Designing a minibinder against a bacterial plasmid stabilization protein

Target sequence: MNYAFHPEALQEYLDGVSWYAHISPRVAEAFILDAEGAIERILTHPRAWPVLEDDVRRCLLKRFPFAIYYCIEDAAITLYAVMHTSRRPGYWRSRTE

Starting binder sequence: SNKGFILIIAKRLPEIGENSFKSPKLQKLLERLFEAIDKGASVSEIEKIIKEIEEEVKKQGPSPKTNQMQIKLRIIERQLARQ

Predicted complex (target, then binder):
């Protein structure tokens, strides 16, 4: 099963990487590994997390305060948000339409 | 500090490529990328190598591994632009 980032979700991920890289290279590496681990869990068990709304599911990172919002679309997964958990959910709804 | 992070990312690329794609050309390009960054090559030279890698990765077809590689290359490019 493959995956793709929605363009705005990719921007959120890259912004997060840059933010942690500004703090230290080691923290940014840990963030990347945590995010990649979450994506791997999604790809391996795409239906393990409950549908929240409109077929959107959420996987939390293990070490960092971020969540990945995604949908299963046929043979692929689309990542619609890489959201800091302090943000109010729902701002990404238009990305699924 | 920025170079150190970029080297961390670039160091992991050969592992992904070696077991995923079976392309000696790609492996040599990935080694060239790490060496160029480590030796302080110009941004222009590094970006040229990245473009060659992207073309070779595209030949492998879409997969989670090609996607992972492309995203890491994108991270490197973005960090280079901050210099």
């Amino acid at each position: 099963m493959n995956y793709a980032f929605h363009p705005e979700a990719l921007q959120e991920y890259l912004d997060g990487v840059s933010w942690y890289a500004h703090i230290s290279p080691r923290v940014a590496e840990a963030f990347i590994l945590d995010a990649e681990g979450a994506i791997e869990r999604i790809l391996t068990h795409p239906r393990a997390w409950p549908v929240l709304e409109d077929d959107v599911r959420r996987c939390l990172l293990k070490r960092f305060p971020f969540a990945i919002y995604y949908c299963i679309e046929d043979a692929a997964i689309t990542l619609y948000a890489v959201m800091h958990t302090s943000r109010r959910p729902g701002y990404w709804r238009s990305r699924t339409e | 500090s920025n170079k150190g992070f970029i080297l961390i990312i670039a160091k992991r690329l050969p592992e992904i490529g070696e077991n995923s794609f079976k392309s000696p050309k790609l492996q040599k390009l990935l080694e060239r990328l790490f060496e160029a960054i480590d030796k302080g090559a110009s941004v222009s030279e590094i970006e040229k190598i990245i473009k060659e890698i992207e073309e070779e990765v595209k030949k492998q077809g879409p997969s989670p591994k090609t996607n992972q590689m492309q995203i890491k290359l994108r991270i490197i490019e973005r960090q280079l632009a901050r210099q």

Every structure and binding outcome described here comes from computational prediction, not from measurement.

1. N2F makes predicted binding much weaker. Position 2, in the binder's first helix, has no lasting contact with the target as either asparagine or phenylalanine, so the contacts do not explain the loss. The starting design remains the parent sequence.

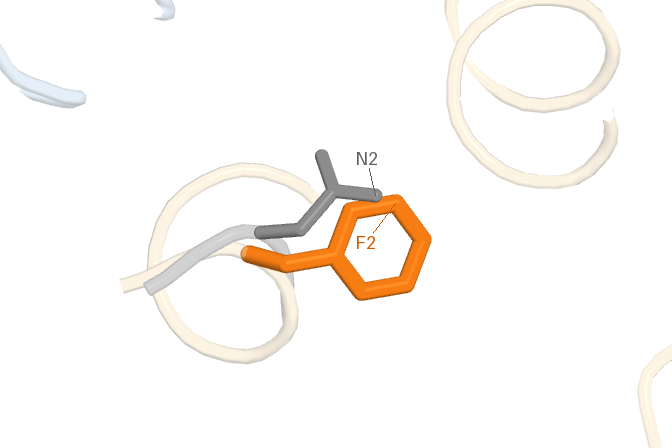
Binder mutation N2F, with the old side chain gray and the new one orange; target residues, blue in these close-ups, are too distant to appear here. These views use one predicted model apiece and draw its polar contacts as dashes; the text counts only contacts that most of the models share.

2. N67T is predicted to bind more tightly and becomes the parent sequence. In the binder's fourth helix, N67 lies against target strand residue Y3 and hydrogen-bonds to its backbone. Threonine gives up that bond but keeps the side-chain contact, and binder I71 now reaches target L10. The compact, branched side chain may let the helix settle better against the target.

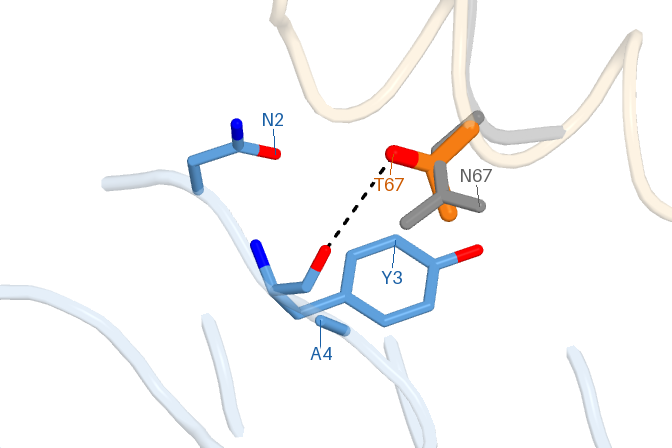
Binder mutation N67T beside target N2, Y3 and A4.

3. G4E+Q79M brings a predicted gain, and both mutations are carried forward. In the first helix, E4 rests against target P25, which glycine only grazed. In the fourth, M79 trades glutamine's hydrogen bond to target S18 for packing against S18 and A21, a small-residue surface that plausibly suits a flexible, nonpolar chain. Binder T67 also gains a hydrogen bond to target N2. Neither mutation can be credited alone.

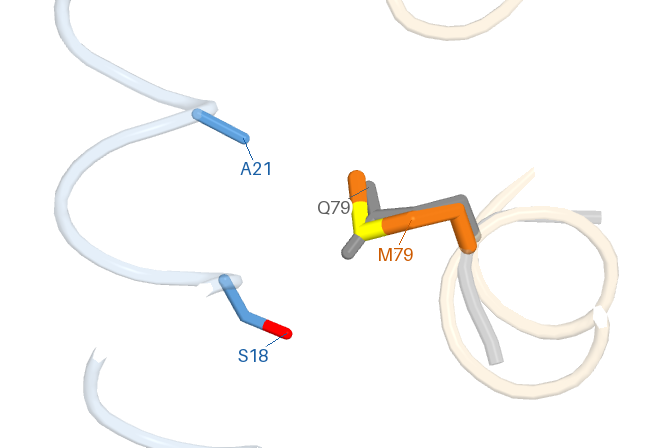
Binder mutation Q79M beside target S18 and A21.

4. P64A leaves predicted binding about the same, so the parent sequence stays. At the start of the fourth helix, proline touches target N2, Y3 and L43, whereas alanine keeps Y3 and forms a backbone hydrogen bond to N2. Binder R82 gains contact with target S18, while binder Q68 lets go of target E36. These changes may offset one another.

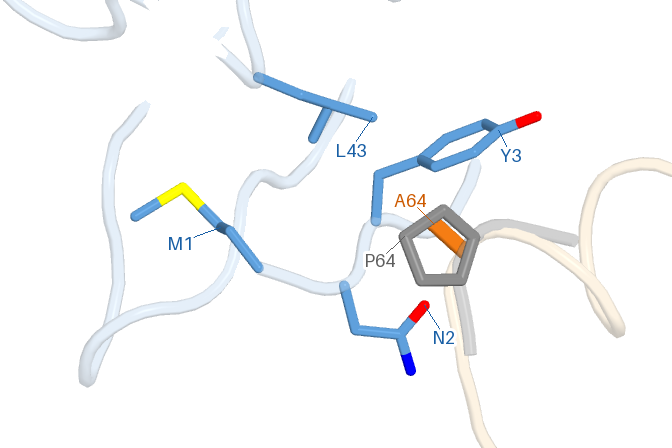
Binder mutation P64A with target M1, N2, Y3 and L43.

5. K72Y ranks level with the parent sequence and is not kept. The fourth-helix lysine forms a salt bridge with target E36; tyrosine instead hydrogen-bonds to E36 and lies across it and target I32. Binder R12 picks up a salt bridge to E36, so other contacts may make up for the lost charge pair.

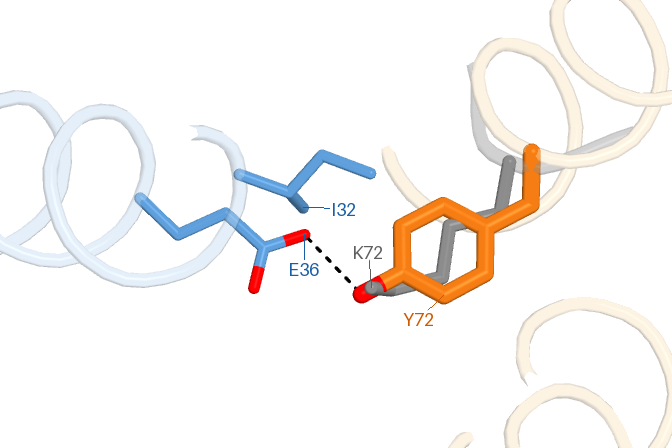
Binder mutation K72Y with target I32 and E36.

6. With I9T+K72W, predicted binding is weaker, and the pair is dropped. W72 makes the same kinds of contact with target I32 and E36 as tyrosine did. In the first helix, T9 loses isoleucine's faint contact with I32, and binder I75 comes away from target V17. The bulkier ring or the more polar residue at 9 could be responsible.

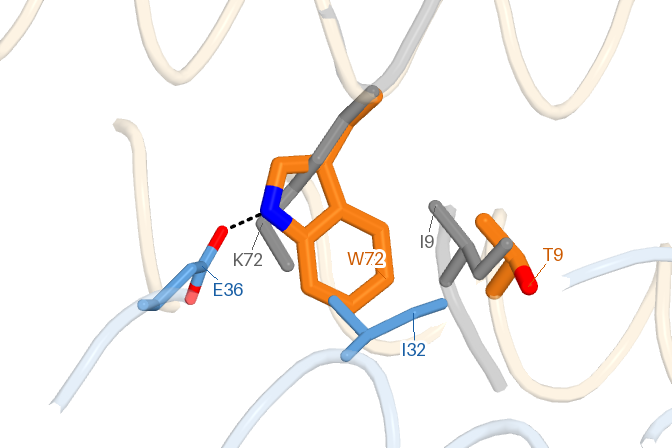
Binder mutations K72W and I9T with target I32 and E36.

7. E4D makes no appreciable difference to predicted binding, and E4 stays. The shorter aspartate keeps the charge but only brushes target P25, suggesting that close packing at this position matters little.

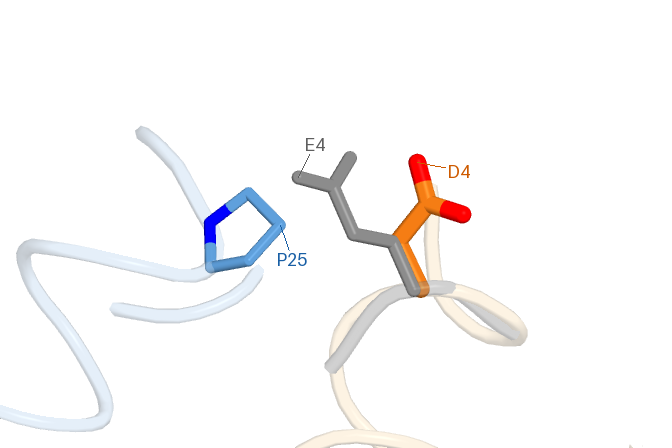
Binder mutation E4D next to target P25.

8. S1D+K59S ranks alongside the parent sequence and is set aside. The binder's first residue loses a glancing contact with target P25, and position 59, in the third helix, has no stable target contact before or after. Both lie largely outside the interface, which may be why the added negative character has little effect.

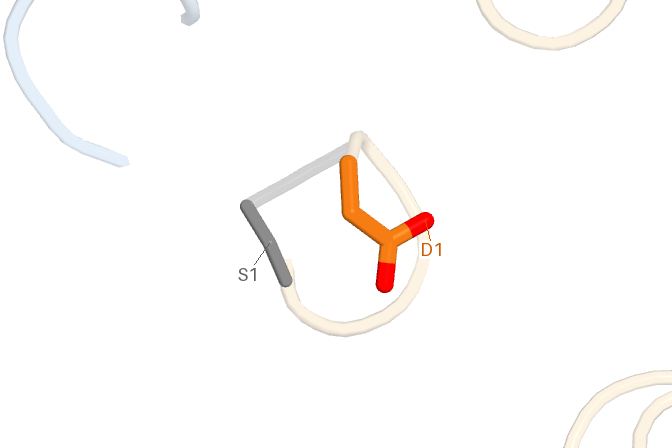
Binder mutation S1D, with the old binder overlaid on the new pose and no target residue near enough to draw.

9. For I71Y, predicted binding is essentially unchanged, and isoleucine is retained. From the fourth helix, I71 meets the aromatic target residues F5 and Y13. Tyrosine instead contacts target Y3, F5 and L10 and hydrogen-bonds to the backbone of that F5. Binder I75 takes over the Y13 contact and binder S63 gains a backbone bond to target N2, but binder P64 leaves target Y3. The patch seems to accept a larger residue by redistributing contacts.

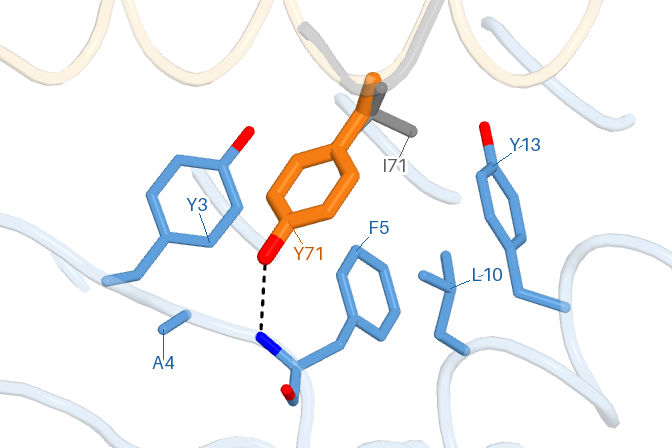
Binder mutation I71Y among target Y3, A4, F5, L10 and Y13.

10. S63P causes a large predicted loss and is discarded. S63, in the loop before the fourth helix, only skims target N2, yet the mutant cannot be placed reliably on the target. A rigid proline directly ahead of binder P64 may distort the entry to the helix, though no dependable structure is available to show this.

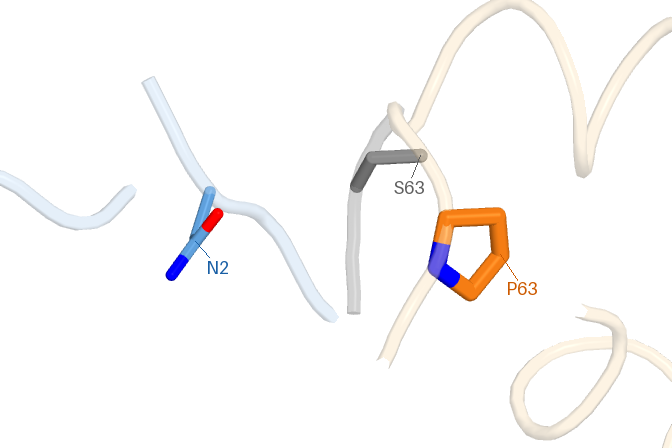
Binder mutation S63P near target N2.

11. R82Y gives neither a predicted gain nor a loss, and is not adopted. Near the end of the fourth helix, arginine has marginal contact with target S18 and H22, and tyrosine has none that persists. Binder Q68 again releases target E36 with no net cost.

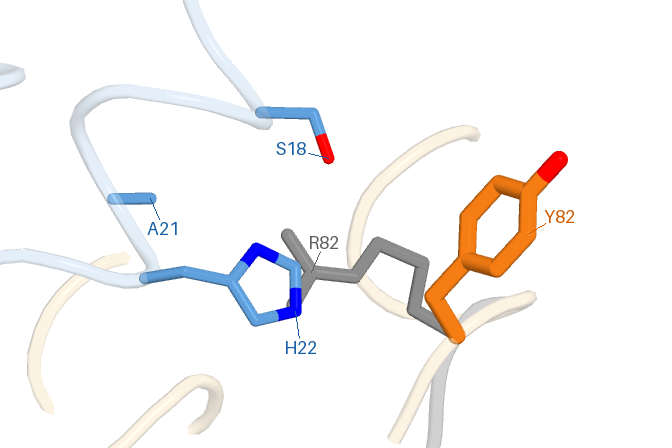
Binder mutation R82Y with target S18, A21 and H22.

12. R82K also ranks about the same, leaving the parent sequence in place. Lysine preserves the charge and just reaches target S18. Together with the tyrosine mutant, this suggests that position 82 contributes little.

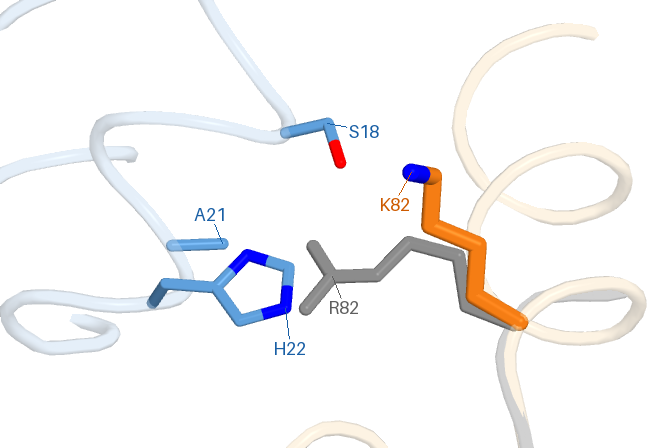
Binder mutation R82K with target S18, A21 and H22.

13. R78L+R82F is predicted to bind about as tightly as the parent sequence and is not carried forward. In the fourth helix, R78 lies against target L14 and forms a salt bridge with target D15; leucine keeps only L14. F82 stays at the fringe of target S18 and H22. Binder R74 gains contact with L14, perhaps compensating for the salt bridge and for the lost links from binder T67 to target N2 and binder M79 to target S18.

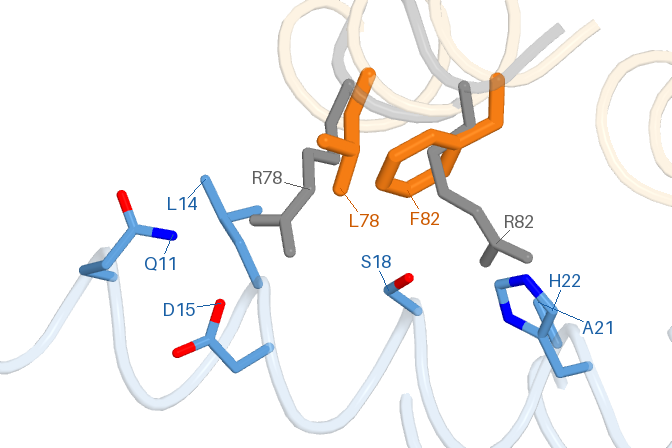
Binder mutations R78L and R82F with target Q11, L14, D15, S18, A21 and H22.

14. F5Y+P62D ranks far worse and is dropped. Binder F5, in the first helix, fills a hydrophobic patch formed by target V17, A21, P25, A28 and I32. Tyrosine hydrogen-bonds to the A21 backbone and sits against A21, S24 and P25, leaving V17, A28 and I32. Loop position 62 stays only loosely near target N2, and binder T67 and Q68 lose their hydrogen bonds to the target. The hydroxyl may draw the ring out of the patch, but P62D could also contribute.

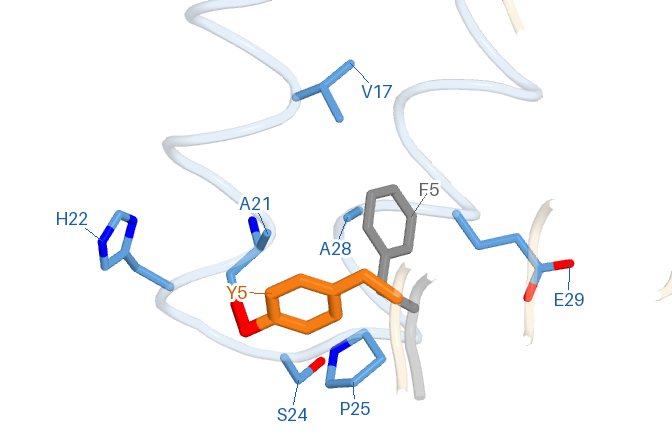
Binder mutation F5Y with target V17, A21, H22, S24, P25, A28 and E29.

15. Predicted binding is much weaker with F5M+I71L, so neither mutation is kept. Binder M5 reaches only target P25 and A28, and binder L71 keeps target F5 but loses Y13. Binder T67 also loses its bond to target N2, and binder Q68 its packing with target E36. Both new residues are nonpolar, so poorer fit is a likely cause, although their effects cannot be separated.

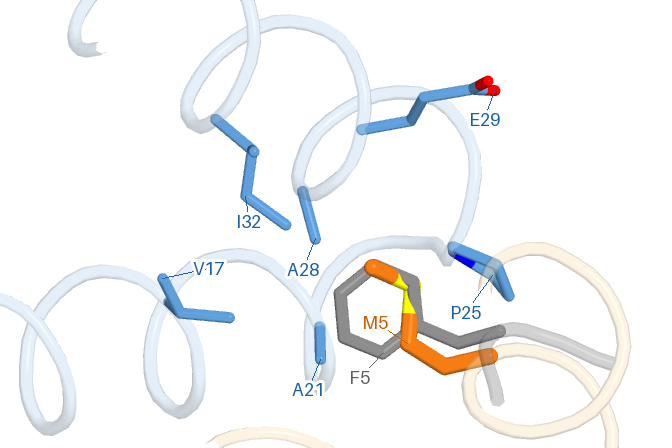
Binder mutation F5M with target V17, A21, P25, A28, E29 and I32.

16. P62Y has no clear effect on predicted binding, and proline stays. Tyrosine extends from the loop to meet target N2 and hydrogen-bond to the backbone of target Y3. Binder S63 gains a backbone bond to N2, while binder P64 loses Y3. The added contacts bring no net benefit, but proline appears dispensable at 62.

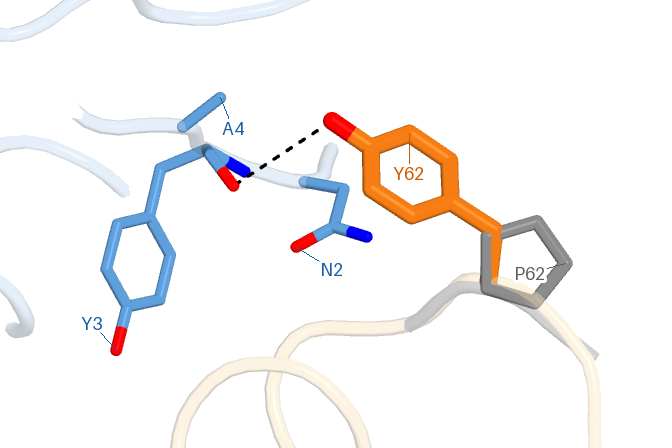
Binder mutation P62Y beside target N2, Y3 and A4.

17. R78E ranks on a par with the parent sequence and is not retained. Reversing the charge removes the salt bridge to target D15, but glutamate still leans on target L14. Binder R74 and R82 gain contacts with target L14 and S18, respectively. As with leucine at 78, the salt bridge seems replaceable.

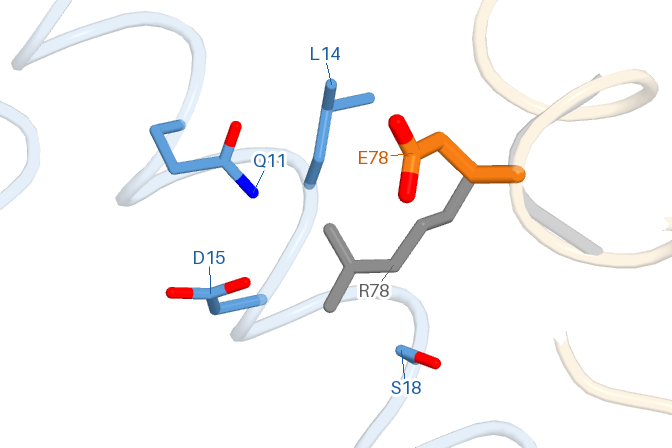
Binder mutation R78E with target Q11, L14, D15 and S18.

18. I8T+S63E produces a large predicted loss and is set aside. In the parent sequence, first-helix I8 rests against target E29, and S63 lies at the edge of target N2. The mutant has no trustworthy bound arrangement, so its contacts cannot be read. Both tested replacements of S63 accompany this result, hinting at a sensitive loop, but I8T may matter too.

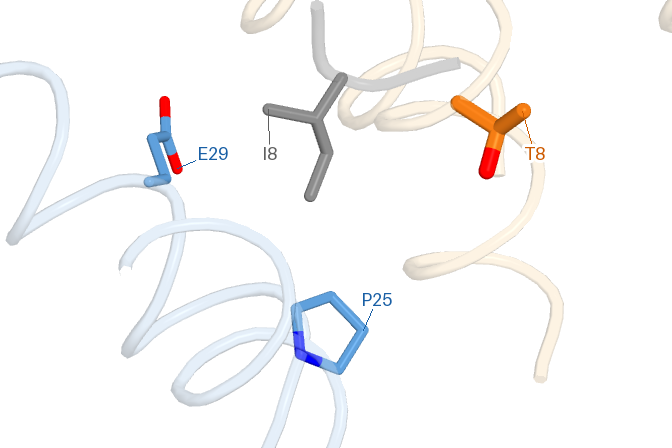
Binder mutation I8T near target P25 and E29, with the mutant overlaid on the earlier design's pose.

19. Q68W+R78Q is predicted to bind far more weakly and is not kept. In the fourth helix, W68 preserves glutamine's hydrogen bond and packing with target E36. Q78 loses the salt bridge to target D15 but keeps target L14 and hydrogen-bonds to its backbone and to target S18. Binder R74 gains L14, and binder T67 loses its bond to target N2. The contacts do not account for so large a loss. Since other residues are tolerated at 78, the bulky tryptophan is the likelier cause, though it is not tested alone.

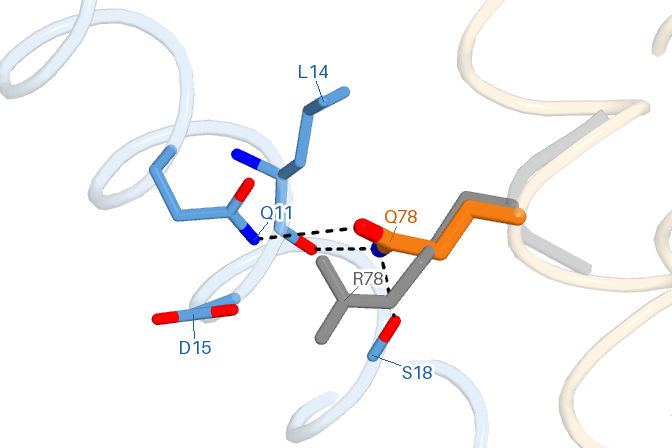
Binder mutation R78Q with target Q11, L14, D15 and S18.

The best design is mutant 3, carrying G4E+N67T+Q79M. Its predicted binding is much stronger than that of the starting design, and its interface is modelled with confidence.

Final binder sequence: SNKEFILIIAKRLPEIGENSFKSPKLQKLLERLFEAIDKGASVSEIEKIIKEIEEEVKKQGPSPKTTQMQIKLRIIERMLARQ

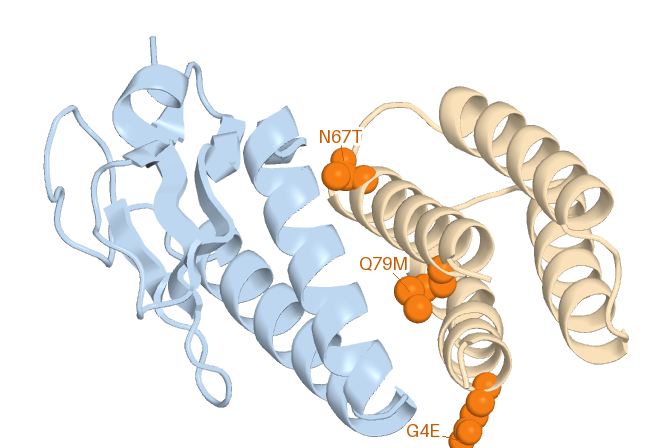
The final complex, with the target pale blue, the binder pale orange and the side chains that differ from the start shown as orange spheres.

The predictions favor a binder that covers this target's hydrophobic surface with its first and fourth helices. Phenylalanine at binder position 5 fills the patch of target V17, A21, P25, A28 and I32, with binder I75 alongside on V17 and I32. Binder position 71 suits isoleucine or tyrosine against the target's aromatic residues. Threonine is preferred to asparagine at 67, beside target N2 and Y3, and methionine at 79, over target S18 and A21, is favored together with glutamate at 4.

The charged contacts are more forgiving in the predictions. Binder position 72 can meet target E36 with lysine or tyrosine, position 78 can trade its salt bridge for other side chains that still touch target L14, and position 82 accepts varied residues. The changes to avoid are phenylalanine at binder position 2 and proline at 63. Replacing binder F5, I8 or I9, or introducing L71, D62, E63, W68, W72 or Q78, also calls for caution, although those predicted losses come only from paired mutations.